Designing a minibinder for a CRM domain-containing protein from Treponema

Target sequence: MIELTSKQRKILERHAQPLNPLAQIGKERFNEEQAAQISRLLDEHELVKVRYNIVRNMAEGENATDLKRELDKLIEQYTNSTHVRTIGNVAVFYRAAKEPENRKFEKELSKA

Starting binder: SRSALFYFFVKLVMLIGIRHVEKKGLSKEKKEKTQEVLRELISDAEEDAKEKGNEKMTKEFKEMKEYLDAKFKELLSQ

Here is the predicted structure of the unmutated complex.
């Protein structure tokens, strides 16, 4: 959705490093209800880790990479968020809080 | 619609899963597991389409499941 510069991505990646995944894709399959759940987590946290458990169940190597790329795109599209980074089976998404007073990263990102 | 994302996901996962098995020298067990997962996803989508009265998608997922089975019969013989 919103484009991030390389520096802005690094800032968000640093903040995301200590986070635990709050959502997962696999046991519940990926559908509109799960996208809504991730969107609500983004409203609350702005920066959310999503674990791709279905990747481990479906594929290895190149196929896993392709599936992760498609999941990154689908989540970004259906949550109106920005994909920050995927390492292993964990993806990070960012969306600024709707209310300006709740935005935790905007000031630091704007300085970048 | 409420199910468009789910239906796209199932279709994409089926295509990616088949490509993976076609390109890799996977064991029979891994090929069988892949088929099982894909079949379950397609069946779930078929049932969702049936519940919503979407006859077009119901038929499409039924055909996808038949295609999956025929494809894996070939792939498991390799």
């Amino acid at each position: 959705m919103i484009e991030l510069t390389s520096k802005q991505r690094k800032i968000l990646e640093r903040h995301a490093q200590p986070l635990n995944p709050l959502a997962q894709i696999g046991k519940e399959r990926f559908n509109e209800e799960q996208a809504a759940q991730i969107s609500r987590l983004l409203d609350e946290h702005e920066l959310v880790k999503v674990r791709y458990n279905i990747v481990r169940n479906m594929a290895e190597g190149e196929n896993a990479t392709d599936l992760k790329r498609e999941l990154d795109k689908l989540i970004e599209q259906y949550t109106n968020s920005t994909h920050v980074r995927t390492i292993g089976n964990v993806a990070v998404f960012y969306r600024a809080a709707k209310e300006p007073e709740n935005r935790k990263f905007e000031k630091e990102l704007s300085k970048a | 619609s409420r199910s468009a994302l789910f239906y796209f996901f199932v279709k994409l996962v089926m295509l990616i899963g088949i490509r993976h098995v076609e390109k890799k020298g996977l064991s029979k067990e891994k090929k069988e597991k892949t088929q099982e997962v894909l079949r379950e996803l397609i069946s779930d989508a078929e049932e969702d389409a049936k519940e919503k009265g979407n006859e077009k998608m119901t038929k499409e997922f039924k055909e996808m499941k038949e295609y999956l089975d025929a494809k894996f019969k070939e792939l498991l013989s390799q």

All structures and outcomes here are computed, and none has been confirmed by experiment.

1. Problem: Which is predicted to bind more tightly, the V37D variant or the starting binder? Solution: Neither; they look equivalent. V37, on the binder's second helix, rests against target M58, while aspartate only grazes target N57. Binder K24 gains a salt bridge to target E62, and binder H20 leaves target A59. The valine contact seems dispensable, or its loss is offset.

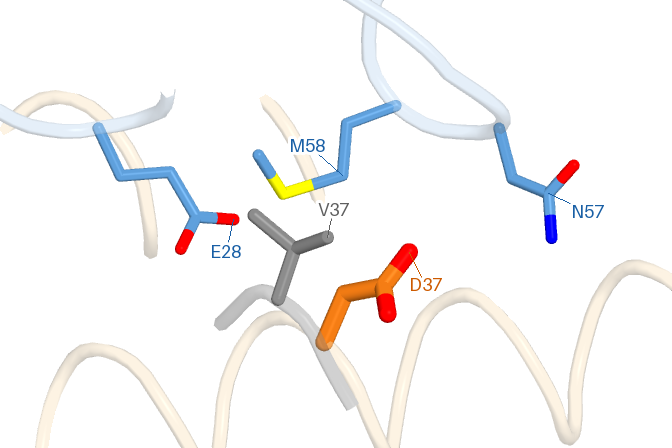
V37D near target E28, N57 and M58, with the old side chain gray, the new one orange and target residues blue. These views use one predicted model apiece and draw its polar contacts as dashes; the text goes by what most predictions agree on, which may be fewer bonds.

2. Problem: Suppose the budget only covers mutations that improve binding. Does V37L qualify? Solution: It doesn't; predicted binding goes down. The variant has no reliable placement on the target. Since aspartate is tolerated, leucine's extra bulk beside target M58 may be the difficulty.

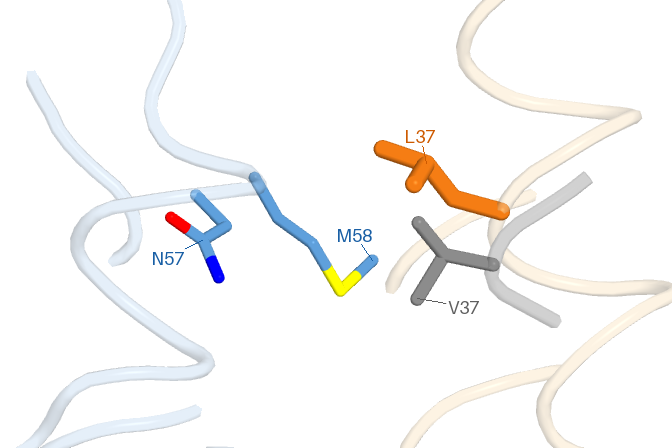
V37L beside target N57 and M58.

3. Problem: How should S3I rank against the best design so far in predicted binding? Solution: Below it. S3, in the binder's opening loop, makes a backbone hydrogen bond to target E32. With isoleucine, the binding arrangement becomes uncertain. A bulky, greasy side chain may suit this acidic neighbor poorly.

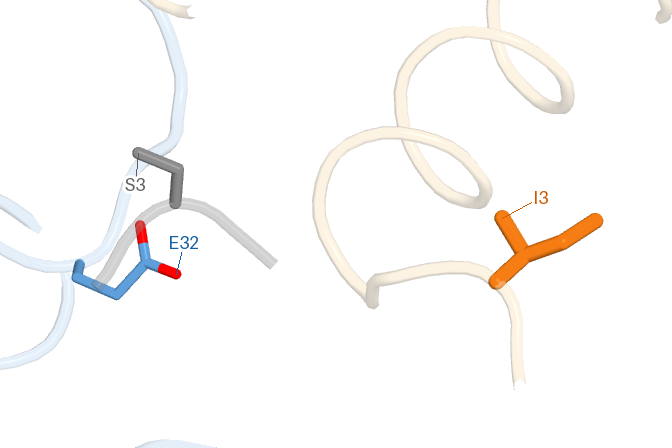
S3I near target E32, with the variant overlaid on the earlier design's pose.

4. Problem: Is predicted binding better after L5K? Solution: No, it's worse. L5, on the binder's first helix, nestles among target F30, N31, E32, L74 and Y78, and its backbone hydrogen-bonds to E32. The lysine variant finds no convincing fit, plausibly because it brings a charge into a largely hydrophobic pocket.

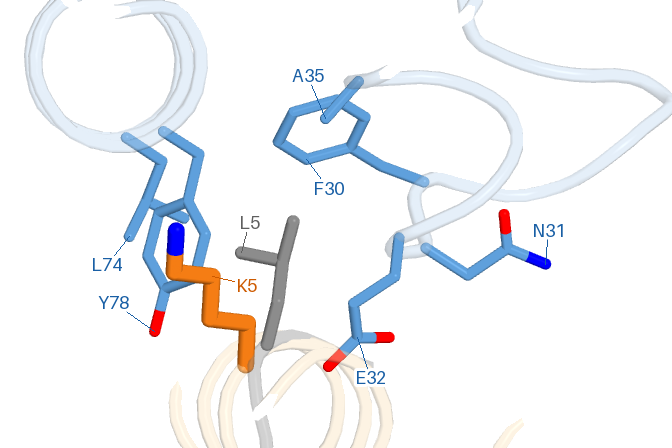
L5K among target F30, N31, E32, A35, L74 and Y78, overlaid on the earlier design's pose.

5. Problem: Compare L5F with the best design so far: which is expected to bind more tightly? Solution: The best design so far. Phenylalanine keeps the position hydrophobic, yet the complex becomes uncertain. A rigid ring may not fit the space leucine fills between target F30, L74 and Y78.

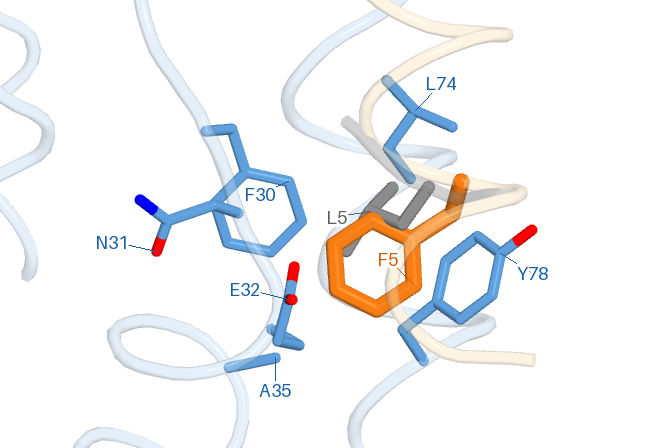
L5F among target F30, N31, E32, A35, L74 and Y78.

6. Problem: Does S3N qualify as an improvement? Solution: It doesn't; predicted binding is flat. Serine's backbone hydrogen bond to target E32 gives way to a faint touch. Binder K24 gains packing and a salt bridge with target E62, while binder H20 leaves target E60. A small polar residue appears sufficient in this loop.

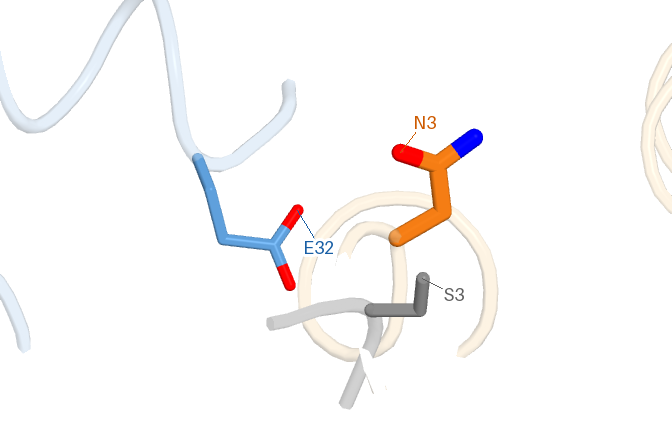
S3N beside target E32.

7. Problem: Where does F9L rank against the best design so far? Solution: Lower in predicted binding. F9, on the binder's first helix, lies against target R29, F30, I54 and L71. The leucine variant cannot be placed with confidence, suggesting that this broad patch needs the larger aromatic surface.

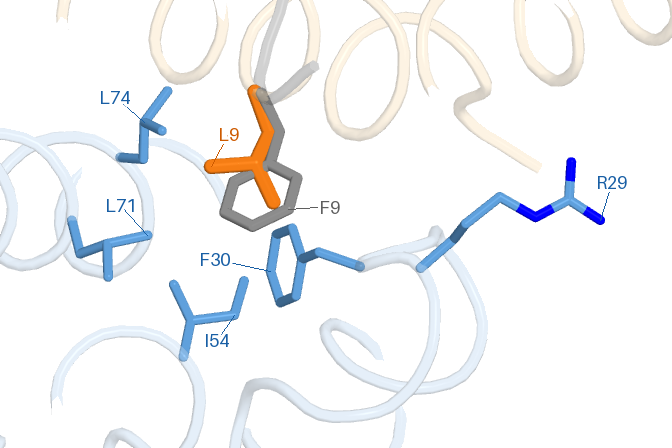
F9L among target R29, F30, I54, L71 and L74.

8. Problem: Is binding better after L38M, or not? Solution: Not better; the prediction is unchanged. L38, on the binder's second helix, leans on target M58, whereas methionine makes no lasting contact. That packing apparently contributes little by itself.

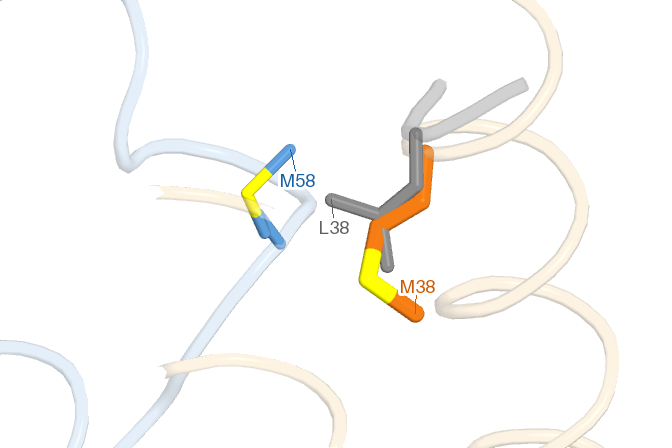
L38M near target M58.

9. Problem: Which should bind more tightly, G17V or the best design so far? Solution: Neither; they are predicted to be about equal. G17, on the binder's first helix, only brushes target M58, and valine packs against it. Binder I16 also reaches target D66, but binder H20 loses target A59 and E60. The gains and losses may cancel.

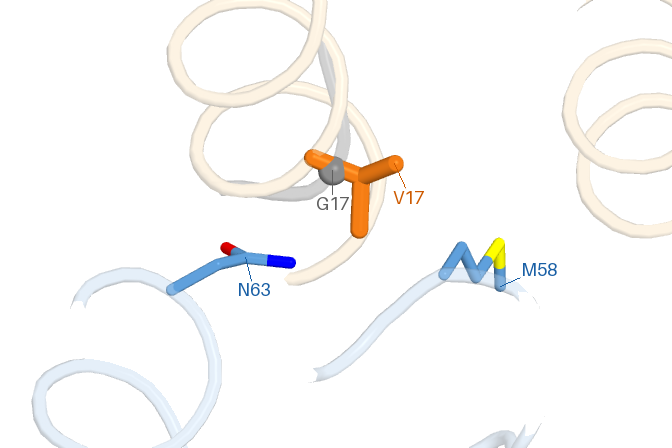
G17V beside target M58 and N63.

10. Problem: Does G17P earn a place on a budget reserved for improvements? Solution: No; predicted binding falls. Glycine hardly touches target M58, yet replacing it with proline leaves no dependable pose. Proline lacks the backbone NH a helix needs, so it may distort the binder's main contact helix.

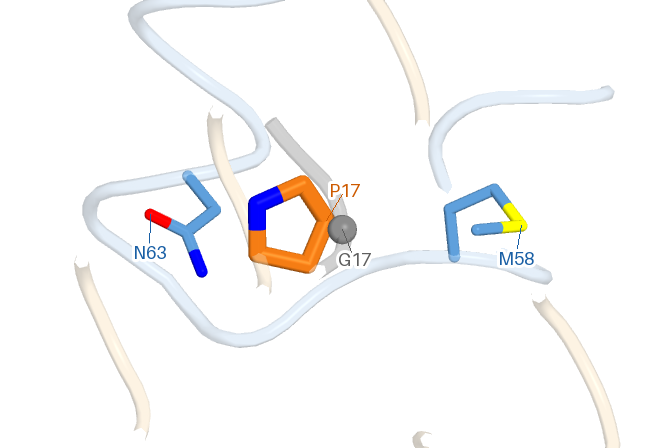
G17P beside target M58 and N63.

11. Problem: How should L5A rank in predicted binding? Solution: Below the best design so far. Its position on the target is unresolved, and alanine probably leaves the pocket by target F30, L74 and Y78 underfilled. Together with lysine and phenylalanine, this suggests that both leucine's shape and its hydrophobicity matter.

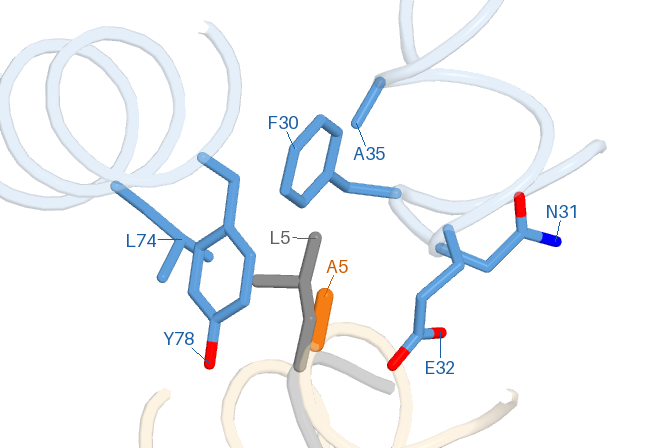
L5A among target F30, N31, E32, A35, L74 and Y78.

12. Problem: Does predicted binding improve with I16Q? Solution: No, it worsens. I16, on the binder's first helix, sits against target N63 and L67, and the glutamine variant settles into no clear pose. A polar amide is probably a poor cover for L67.

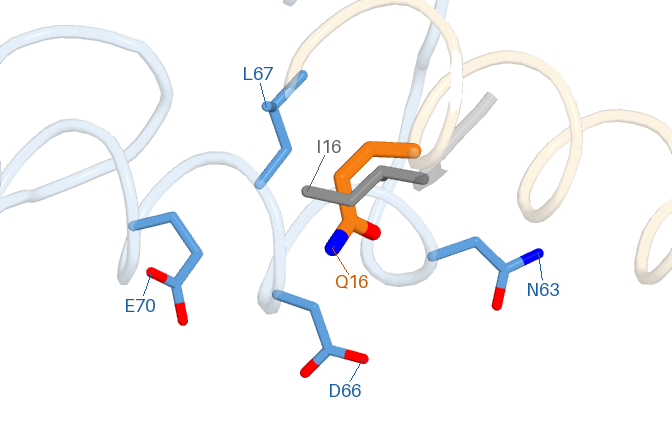
I16Q near target N63, D66, L67 and E70.

13. Problem: Between R19M and the best design so far, which is modelled as the tighter binder? Solution: The best design so far. R19, on the binder's first helix, forms a salt bridge with target D66. Neutral methionine cannot make that pairing, which may be why the variant's placement is uncertain.

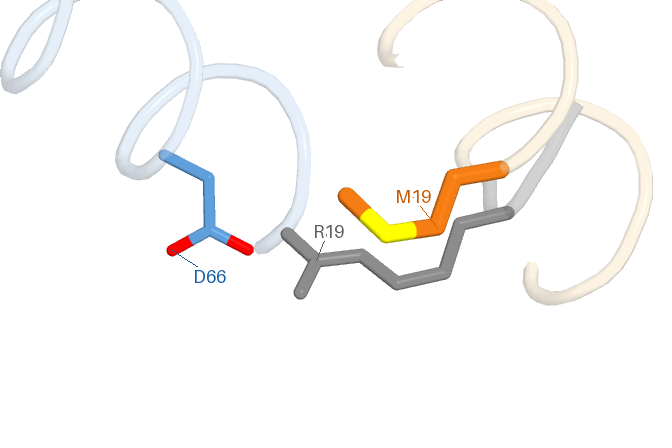
R19M near target D66.

14. Problem: If only gains in binding count, does F8Q qualify? Solution: It does; predicted binding rises sharply. F8, on the binder's first helix, has no consistent target contact, but glutamine packs against target L74 and hydrogen-bonds to target Y78. Its slim stem and amide tip seem well matched to a leucine beside a tyrosine. Elsewhere, binder V13 reaches target I54, binder R19 touches target N63 as binder H20 leaves it, and binder K24 forms a salt bridge with target E60. These shifts may contribute too. F8Q is carried forward.

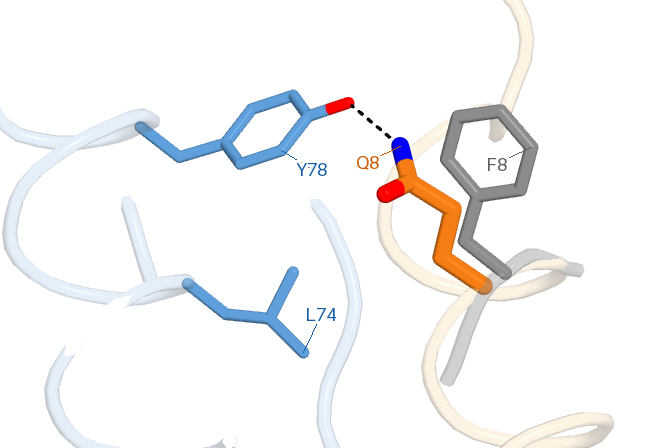
F8Q beside target L74 and Y78.

15. Problem: How does adding T34L rank against the best design so far, which now carries F8Q? Solution: Above it in predicted binding. T34, on the binder's second helix, makes no regular contact, while leucine reaches target M58. A longer, nonpolar side chain suits methionine, and this apparently outweighs binder R19 slipping off target N63. T34L is kept alongside F8Q.

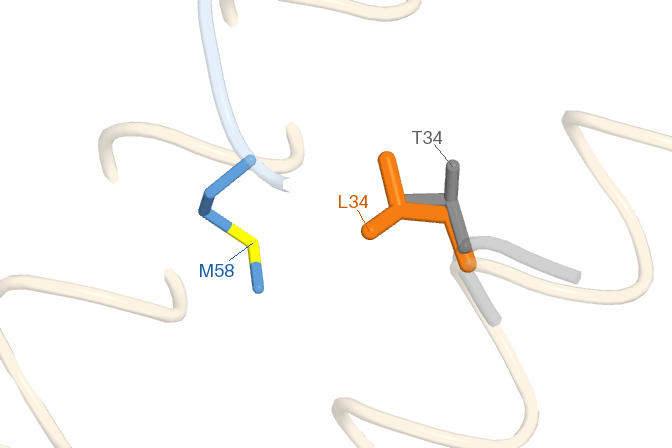
T34L beside target M58.

16. Problem: Is predicted binding better after I16V? Solution: No, it's far worse. Binder position 16 touches target L67 with either residue, and the only contact lost is between binder H20 and target E60. Being one carbon shorter, valine may pack less snugly, but the contacts don't explain so large a drop.

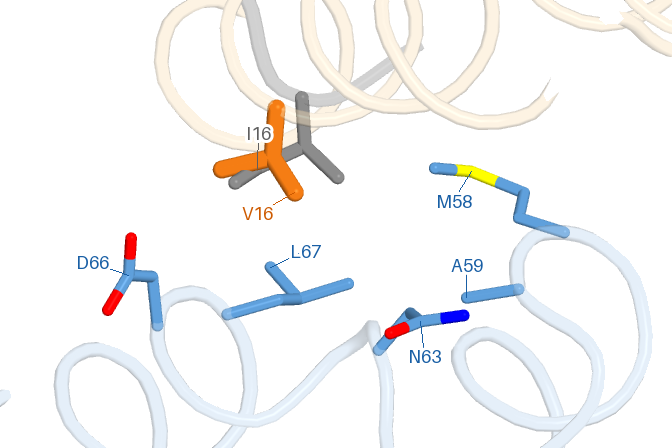
I16V near target M58, A59, N63, D66 and L67.

17. Problem: Compare F6Q with the best design so far: which is predicted to hold the target more tightly? Solution: The best design so far, by a wide margin. Both side chains pack against target N31 from the binder's first helix. Binder I16 and H20 gain packing and a hydrogen bond, respectively, with target N63, but binder A4 loses its backbone hydrogen bond to target E32. The ring may help seat the start of the helix.

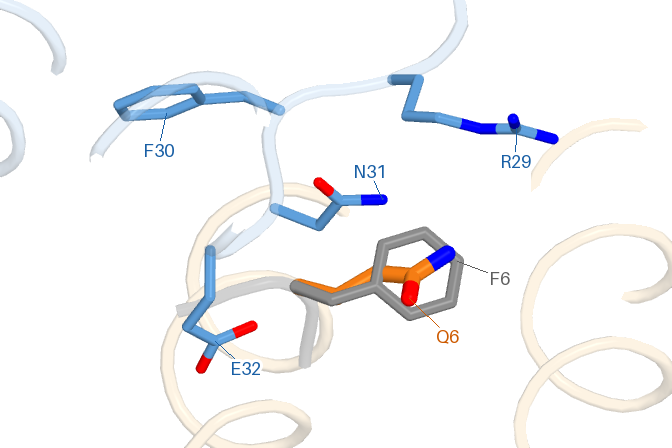
F6Q near target R29, F30, N31 and E32.

18. Problem: Would S3F make the cut as an improvement? Solution: It wouldn't; predicted binding drops steeply. In the best design so far, S3 only skims target E32, yet the phenylalanine variant has no trustworthy pose. With isoleucine also worse and asparagine tolerated, this loop position seems to disfavor hydrophobic bulk.

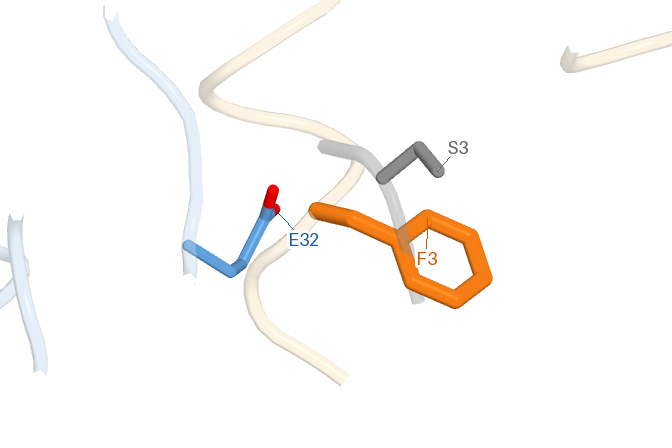
S3F near target E32, overlaid on the earlier design's pose.

19. Problem: Where should G17T rank in predicted binding? Solution: Far below the best design so far. Glycine's light touch on target M58 gives way to an uncertain complex. Similarly sized valine is tolerated, so threonine's hydroxyl may be unwelcome here. However, the valine trial precedes F8Q and T34L, so the cause remains unclear.

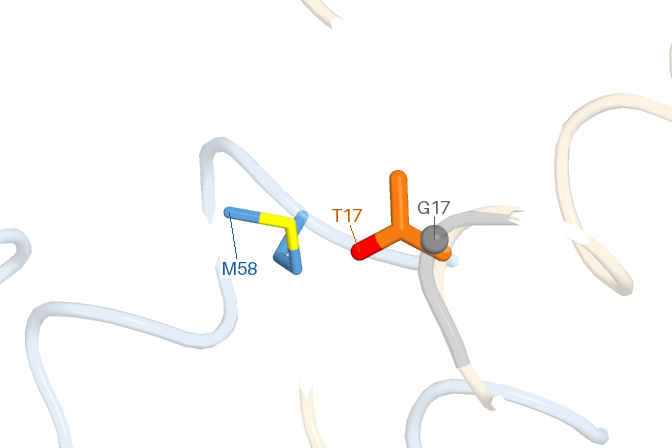
G17T near target M58, overlaid on the earlier design's pose.

The best design overall carries F8Q and T34L. It has a confidently modelled interface and is predicted to bind far better than the starting binder.

Final sequence: SRSALFYQFVKLVMLIGIRHVEKKGLSKEKKEKLQEVLRELISDAEEDAKEKGNEKMTKEFKEMKEYLDAKFKELLSQ

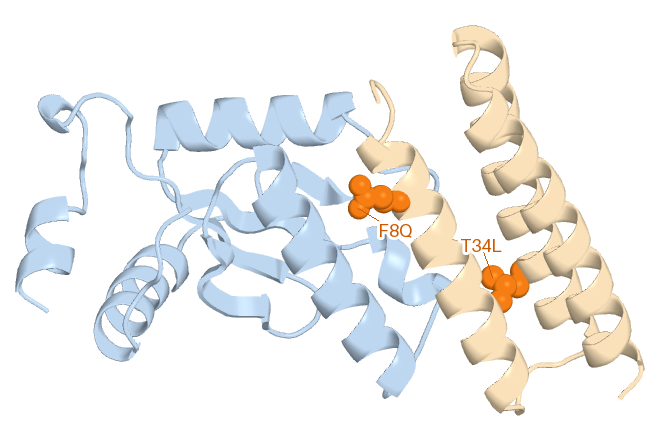
The whole final complex, with the target pale blue, the binder pale orange and the mutated side chains as orange spheres.

What does this target want from a binder? The predictions favor a first helix with closely fitted hydrophobic side chains: L5 in the pocket by target F30, L74 and Y78, F6 against target N31, F9 over target F30, I54 and L71, and I16 on target L67. Binder L12 and V13 extend this surface, though neither is tested by mutation.

Around that core, they favor glutamine at binder position 8 to hydrogen-bond with target Y78, and arginine at 19 to pair with target D66. On the second helix, leucine at 34 is the preferred addition against target M58, while positions 37 and 38 each tolerate a change that gives up that contact.

The predictions argue against hydrophobic bulk at binder position 3, proline or threonine at 17, and leucine at 37. They also discourage shrinking the side chains at 5, 9 and 16, enlarging the one at 5, or putting polar residues at 5, 6 and 16.